# Editing a nanobody against a peroxiredoxin family protein

The target, a peroxiredoxin family protein: MEKKKKRMAIIASKGTLDMAYPPLILASTAAAMDAEVAIFFTLYGVDIVNKKKNHSLKVAPIANPAMPSPVPFPNILGVLPGMTSLATMMMNGMVKKINWPSIPELLNLCTEAGVRMIACTPTLEMTGVSKDDLVEGVEVAGAAEFLDFAFDADISLFV

The starting nanobody: QVQLQESGGGLVQTGGSLRLSCKASGRTFSKLLMAWSRQAPGKQREFVASIFSNGRYTYYSGSVKGRFTVSRDNAKETVYLQMNDLKPEDSAVYYCAAKDVTKPSSYFRKYQYWGRGTQVTVSS

In silico complex, binder last:
């Protein structure tokens, strides 16, 4: 006797390090808790599943002017050379402090838990990313395939 | 193929403890996401706990978090459920389940392998 499973549908549209974590953490957790989960990676979100890029996602320092700092820091300085690397190092340090997995490790957990990962076909065509550049097991499909899943979702998130 | 056999169920008083075991037979236990589910009479089967193949990440339903602990011993090809502070509402048949992560994700989105279950009865 099988109970109806909860269904979570996620659109991941951003490829920065900080924005890559929410869809992967929620998806792997929900799937490990016996939910059906699909993530649709579109636009910059395809970088999360691109094997050439997902090891080195970056934080945009200007995008988060409320970052904690012991010294007042003008937001415009975020455009200076090296500031993206500094912000990324700070984010990685915070992730390590709370013992969160790396992005590649989270992708492995999503795969292990049976998360359906879909890369947006128009995005791949626009950017020239080939299917061979994607993490193993990622489907290439359009919005219609994702929506077939998402129309019956109990939780629907755009990240 | 993977076959799962639960053991360790029984009758226990409220506040007591039991330890369930699930022995896997077949290949590649170290590649299995393992879970425990339970089903009480007249109710739908519900998720209890899961543990990833590396043993590092565990998840629990809200009704059992803090009282139950899932663990695994890959050398013995066994997953365990330590159940402490048992309550009458924990009475159910407990099932072990597995996903084989070596298959394509479309194939293993659901738990493919299930044990026969072991009865846990918590008396007032």
């Amino acid at each position: 006797m099988e109970k109806k499973k909860k269904r979570m549908a996620i659109i991941a549209s951003k490829g920065t390090l900080d924005m890559a974590y929410p869809p992967l953490i929620l998806a792997s957790t929900a799937a490990a808790m016996d939910a059906e989960v699909a993530i649709f990676f579109t636009l910059y979100g395809v970088d999360i599943v691109n094997k050439k890029k997902n090891h080195s996602l970056k934080v945009a320092p200007i995008a988060n002017p409320a970052m904690p700092s012991p010294v007042p820091f003008p937001n415009i300085l975020g455009v200076l050379p090296g500031m993206t690397s500094l912000a990324t190092m700070m984010m990685n340090g915070m992730v390590k402090k709370i013992n969160w997995p790396s992005i590649p490790e989270l992708l492995n957990l999503c795969t292990e838990a049976g998360v359906r990962m879909i890369a947006c076909t128009p995005t791949l065509e626009m950017t020239g990313v080939s299917k061979d550049d994607l993490v193993e097991g990622v489907e290439v499909a359009g919005a219609a395939e994702f929506l077939d899943f998402a129309f019956d979702a109990d939780i629907s998130l755009f990240v | 193929q993977v076959q799962l056999q639960e053991s360790g169920g029984g009758l226990v008083q409220t506040g007591g403890s039991l330890r369930l075991s699930c022995k896997a037979s077949g290949r590649t236990f170290s590649k299995l996401l393992m879970a425990w589910s339970r089903q009480a009479p007249g109710k739908q089967r519900e998720f209890v706990a899961s543990i990833f193949s590396n043993g590092r990440y565990t998840y629990y339903s809200g009704s059992v978090k803090g009282r139950f602990t899932v663990s695994r011993d890959n050398a013995k090809e066994t997953v365990y459920l330590q159940m402490n502070d048992l309550k009458p509402e924990d009475s159910a048949v407990y099932y072990c389940a597995a996903k084989d992560v070596t298959k394509p994700s479309s194939y293993f989105r659901k738990y493919q392998y299930w044990g026969r279950g072991t009865q846990v009865t918590v008396s007032s």

The site centered on two helical stretches of the target, one bearing T29, A32 and M33, the other E105, L109, E112 and A113. The binder met them and the neighboring loops with all three CDRs and part of its framework. Numbering runs sequentially along each chain rather than following an antibody scheme.

All structures and binding outcomes here are predictions, with no experimental measurements behind them. Each round edited the parent sequence, meaning the best design so far, and was compared with it.

## Round 1: F52I+Y57M

In CDR2, the binder's F52 lay against target A32, L109, E112 and A113. Binder Y57 rested on target P101 and L109 and hydrogen-bonded to E105. Predicted affinity decreased sharply, and the parent stayed. No reliable binding pose emerged. Losing either aromatic ring could have been responsible.

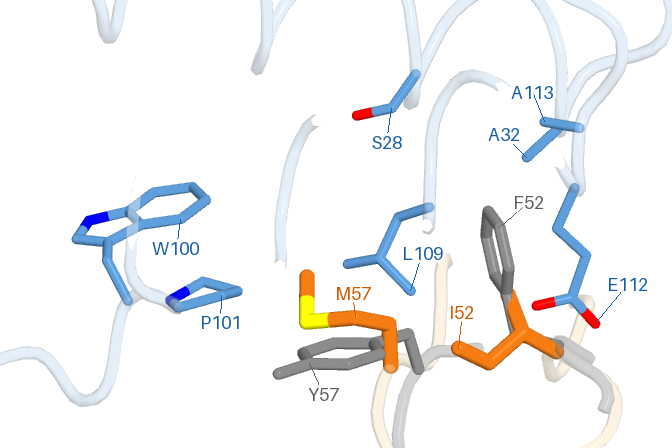
F52I+Y57M near target A32, P101, L109, E112 and A113, with old side chains gray, new ones orange and target residues blue. The close-ups each come from a single predicted structure, whose polar contacts are dashed; the text follows the consensus of the predictions, so the two can differ.

## Round 2: F52R

Arginine alone replaced the binder phenylalanine that bridged the two target helices. The calculation strongly disfavored the edit, and it was dropped. The model could not place the binder with confidence, probably because a flexible, charged chain suited the largely nonpolar patch at target A32, L109 and A113 poorly.

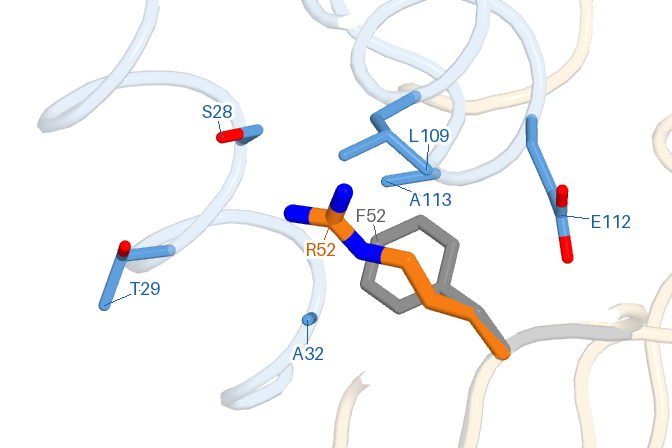
F52R laid onto the parent's pose, near target A32, L109, E112 and A113.

## Round 3: S50K+F108I

Binder S50, in CDR2, hydrogen-bonded to the backbone of target A32, while F108, in CDR3, only grazed target G114. The pair was predicted to be severely damaging and was discarded. The pose became uncertain. Lysine may have been too long for the serine's space, though neither edit was tested alone.

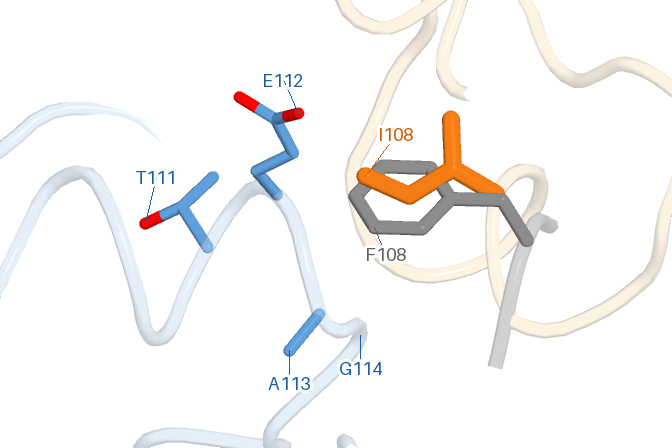
F108I beside target T111, E112, A113 and G114.

## Round 4: F108N

The binder's F108, with its glancing contact to target G114, became asparagine. Predicted affinity increased, and F108N entered the parent sequence. The new residue only brushed target E112, A113 and G114, so contacts did not explain the gain. A small polar group may simply have suited the interface's edge better than an underused ring.

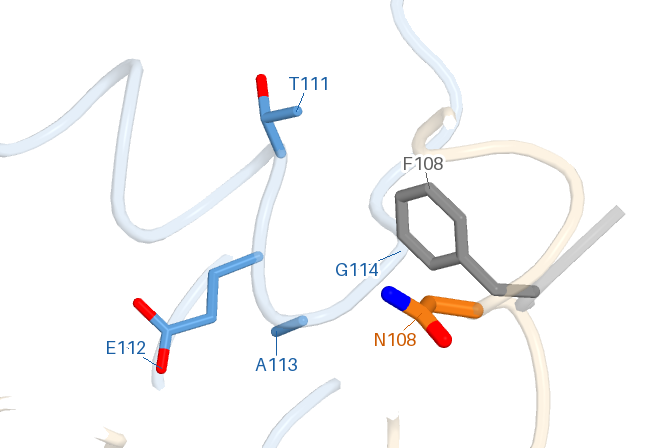
F108N beside target T111, E112, A113 and G114.

## Round 5: S105N+R109G

In CDR3, binder S105 touched target T111. Binder R109 lay on target G114 and the like-charged R116, formed a salt bridge with E139, and hydrogen-bonded to K5 through its backbone. Together the edits were predicted to improve binding, and both were carried forward.

Binder N105 made no lasting contact, G109 kept only the backbone bond, and Y111 left target D34. Relief of repulsion from target R116 may have helped, but the contacts offered no clear explanation.

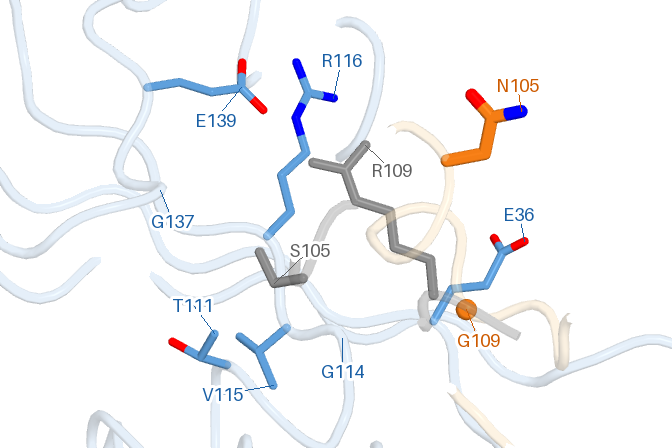
S105N+R109G near target T111, G114, R116 and E139.

## Round 6: L33F+G109R

Binder L33, in CDR1, sat against target E112 and A113, its backbone now bonded to E112. Binder G109 held only its backbone bond to target K5. The predicted effect was positive, and this variant became the parent.

Binder F33 contacted target A32 and E112, without the backbone bond. The restored arginine regained its contacts, including the bridge to target E139, while binder N105 now touched target T111 and bonded to the V115 backbone. Either edit could have driven the gain.

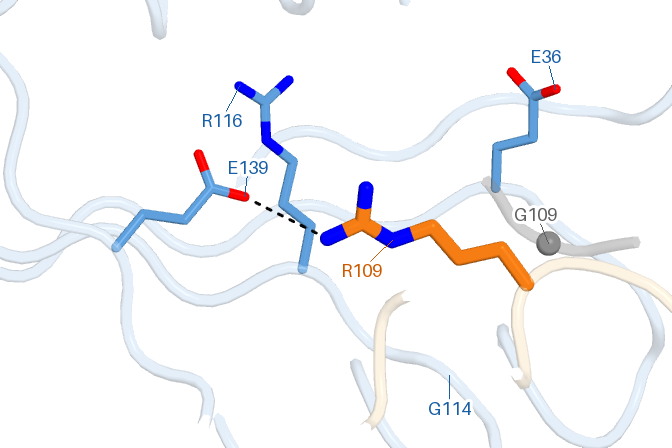
G109R near target E36, G114, R116 and E139.

## Round 7: Y59P

The binder's Y59, in CDR2, covered target T29, A32 and M33. Proline was predicted to impair binding greatly and was not kept. It reached only target A32, and contacts rearranged elsewhere, with binder K99 and N105 losing their hydrogen bonds to the target backbone. Proline, rigid and lacking an amide hydrogen, may have distorted the binder's strand.

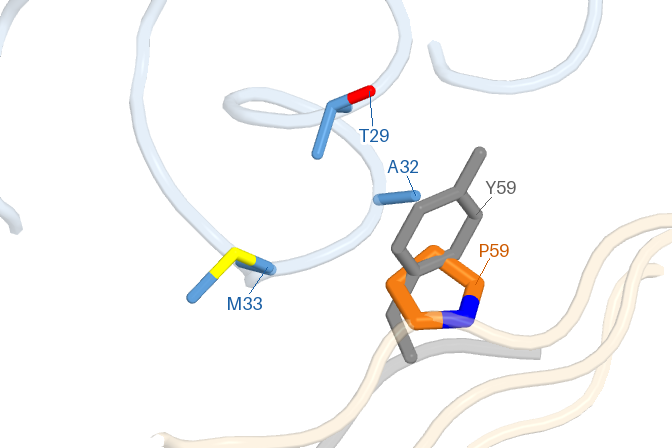
Y59P beside target T29, A32 and M33.

## Round 8: F33W

Tryptophan replaced binder F33, which sat against target A32 and E112. Predicted affinity fell steeply, leaving the parent unchanged. No dependable pose was found, suggesting that the larger ring system did not fit between the helices.

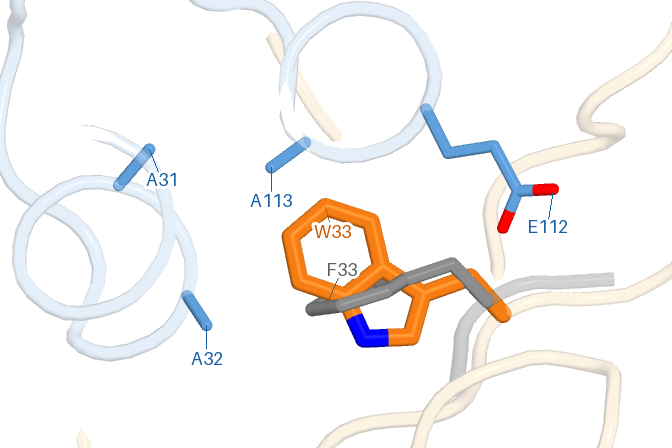
F33W near target A31, A32, E112 and A113.

## Round 9: F52L+R109K

Binder F52 spanned both helices, and binder R109 reached target K5, G114, R116 and E139. These chemically conservative edits were heavily disfavored by the calculation and set aside.

The pose shifted. Binder L52 retained target L109 and E112 but lost A32 and A113, K109 had no stable contact, and Y107 moved onto target E36, R116 and F149. As in rounds 1 and 2, losing the ring at binder position 52 was a plausible cause, though lysine may have contributed.

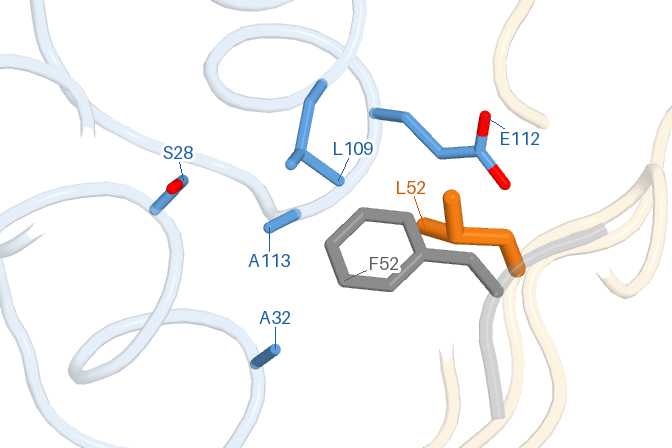
F52L near target A32, L109, E112 and A113.

## Round 10: S53H+R109W

Binder S53, in CDR2, hydrogen-bonded to target E112 through both backbone and side chain, while binder R109 paired with target E139. Predicted affinity decreased, so the parent was retained.

Binder H53 preserved the bonds to target E112. Binder W109 traded the salt bridge for packing on target E36, R116 and F149 and a bond to the V37 backbone, while binder N105 lost its hold on target T111 and V115. The new contacts apparently did not offset the costs, which could not be assigned to either edit.

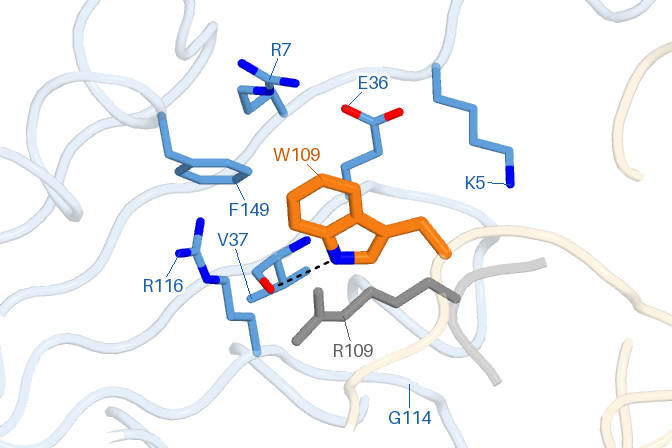
R109W near target K5, E36, V37, R116 and F149.

## Round 11: R56L+R109Y

Both binder arginines formed salt bridges, R56 in CDR2 with target E105 and R109 with target E139. The edits were predicted to be tolerated, with essentially no change, and the parent stayed.

Binder L56 made no persistent contact. Binder Y109 lay on target E36, V37, R116 and F149 and bonded to the V37 backbone, while binder N105 again let go of target T111 and V115. Either the bridges mattered little or tyrosine's packing compensated.

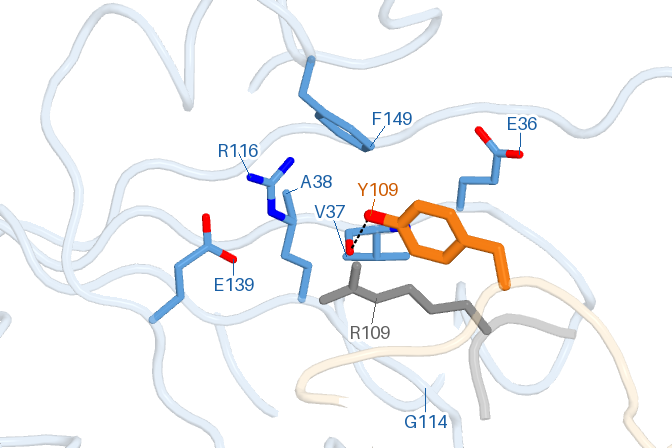
R109Y near target E36, V37, R116, E139 and F149.

## Round 12: S50I+R56N

These edits removed binder S50's hydrogen bond to the target A32 backbone and binder R56's bridge to target E105. The predicted effect was strongly negative, and neither was adopted. The complex had no trustworthy pose. Since R56 had been replaceable in round 11, suspicion fell on position 50, where isoleucine, like lysine earlier, added bulk and removed the hydroxyl.

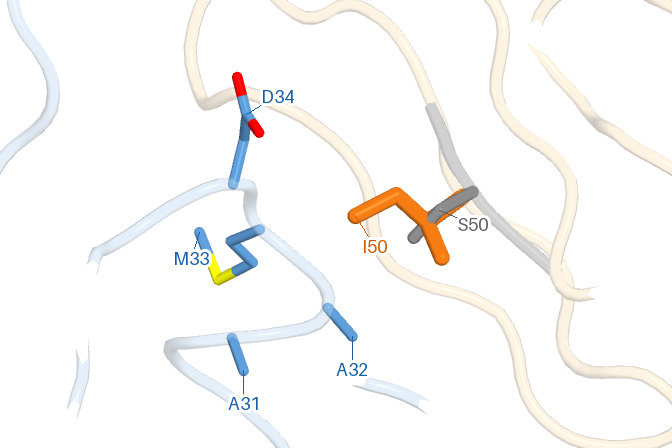
S50I laid onto the parent's pose, near target A31, A32, M33 and D34.

## Round 13: F33K

Binder F33, in contact with target A32 and E112, became lysine. This was predicted to be highly damaging and was rejected. Lysine touched target E112 and A113 but formed no salt bridge with the glutamate. The position probably needed nonpolar packing more than a complementary charge.

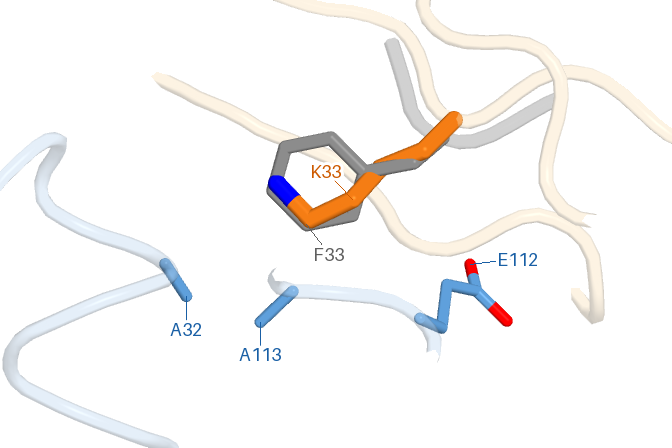
F33K near target A32, E112 and A113.

## Round 14: Y59S+N105P

Binder Y59 covered target T29, A32 and M33. Binder N105 touched target T111, G114 and G137 and bonded to the V115 backbone. Predicted affinity was about unchanged, and the parent remained.

Binder S59 reached only target A32, P105 kept target T111 and G137, and R109 lost its bond to target K5. Serine shed the same local contacts as proline had at position 59, so round 7 more likely reflected backbone disruption, unless N105P compensated here.

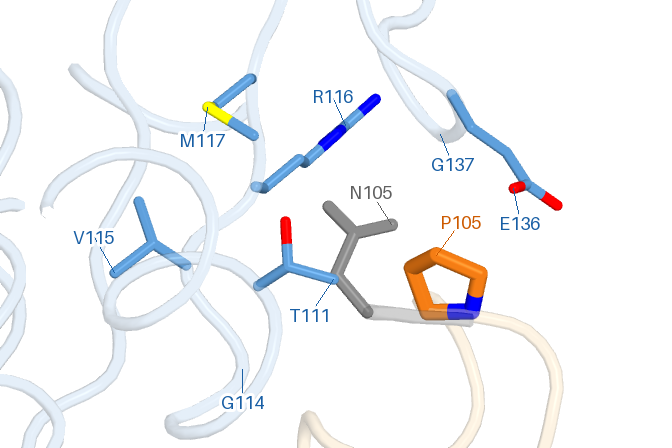
N105P near target T111, G114, V115 and G137.

## Round 15: N54D+V101L

Binder N54, in CDR2, skimmed target E105 and L109, while V101, in CDR3, leaned on target E112. The pair was predicted to impair binding and was not taken up.

Binder D54 made no consistent contact, and L101 stayed on target E112. Binder N105 lost target T111, and R109 its bond to target K5. Aspartate may have been repelled by target E105, or leucine may have nudged CDR3.

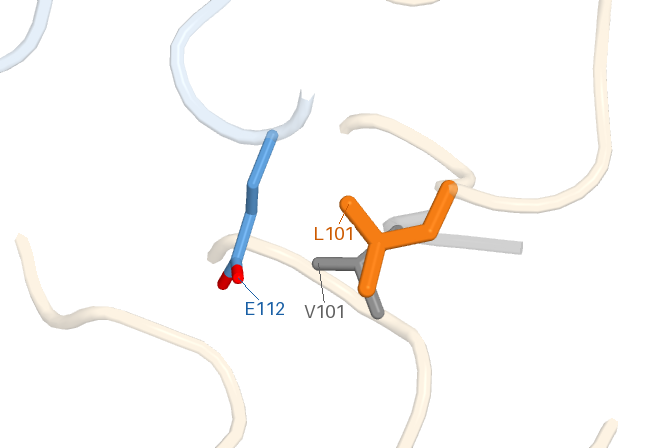
V101L beside target E112.

## The final design

The best design came from round 6: QVQLQESGGGLVQTGGSLRLSCKASGRTFSKLFMAWSRQAPGKQREFVASIFSNGRYTYYSGSVKGRFTVSRDNAKETVYLQMNDLKPEDSAVYYCAAKDVTKPNSYNRKYQYWGRGTQVTVSS

It carried L33F+S105N+F108N, with arginine restored at position 109. Its predicted binding was far better than the starting design's, and its interface was modelled with confidence.

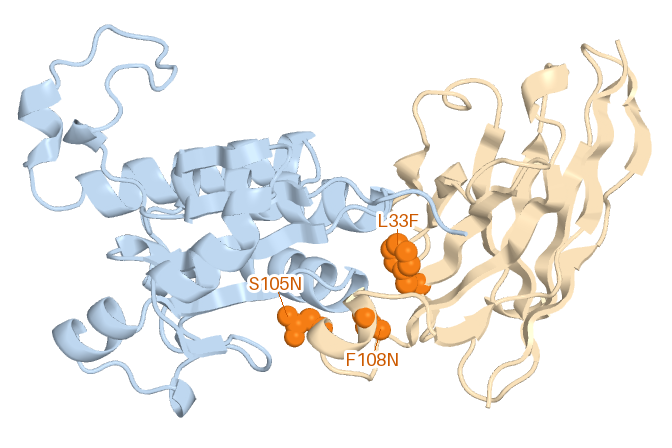
The final complex, with the target pale blue, the binder pale orange and side chains that differ from the start as orange spheres.

## What this target wants from a binder

The predictions favored a close, mostly nonpolar fit over target A32, L109, E112 and A113. On the binder, that meant phenylalanine at 52, a medium-sized hydrophobic residue such as phenylalanine at 33, and probably a small hydrogen-bonding serine at 50. Binder F47 on target A32, M33 and D34, Y57 on target P101 and L109, and S53 bonded to target E112 completed the modelled core, though none was tested alone.

The edges appeared more flexible. Asparagine was favored over phenylalanine at binder position 108, and positions 56, 59, 105 and 109 accepted certain paired edits, so neither arginine salt bridge looked indispensable.

The calculations argued against arginine at binder position 52, tryptophan or lysine at 33, and proline at 59. With less certainty, because the edits came in pairs, they also disfavored aliphatic residues at 52, bulk at 50, and aspartate at 54 near target E105.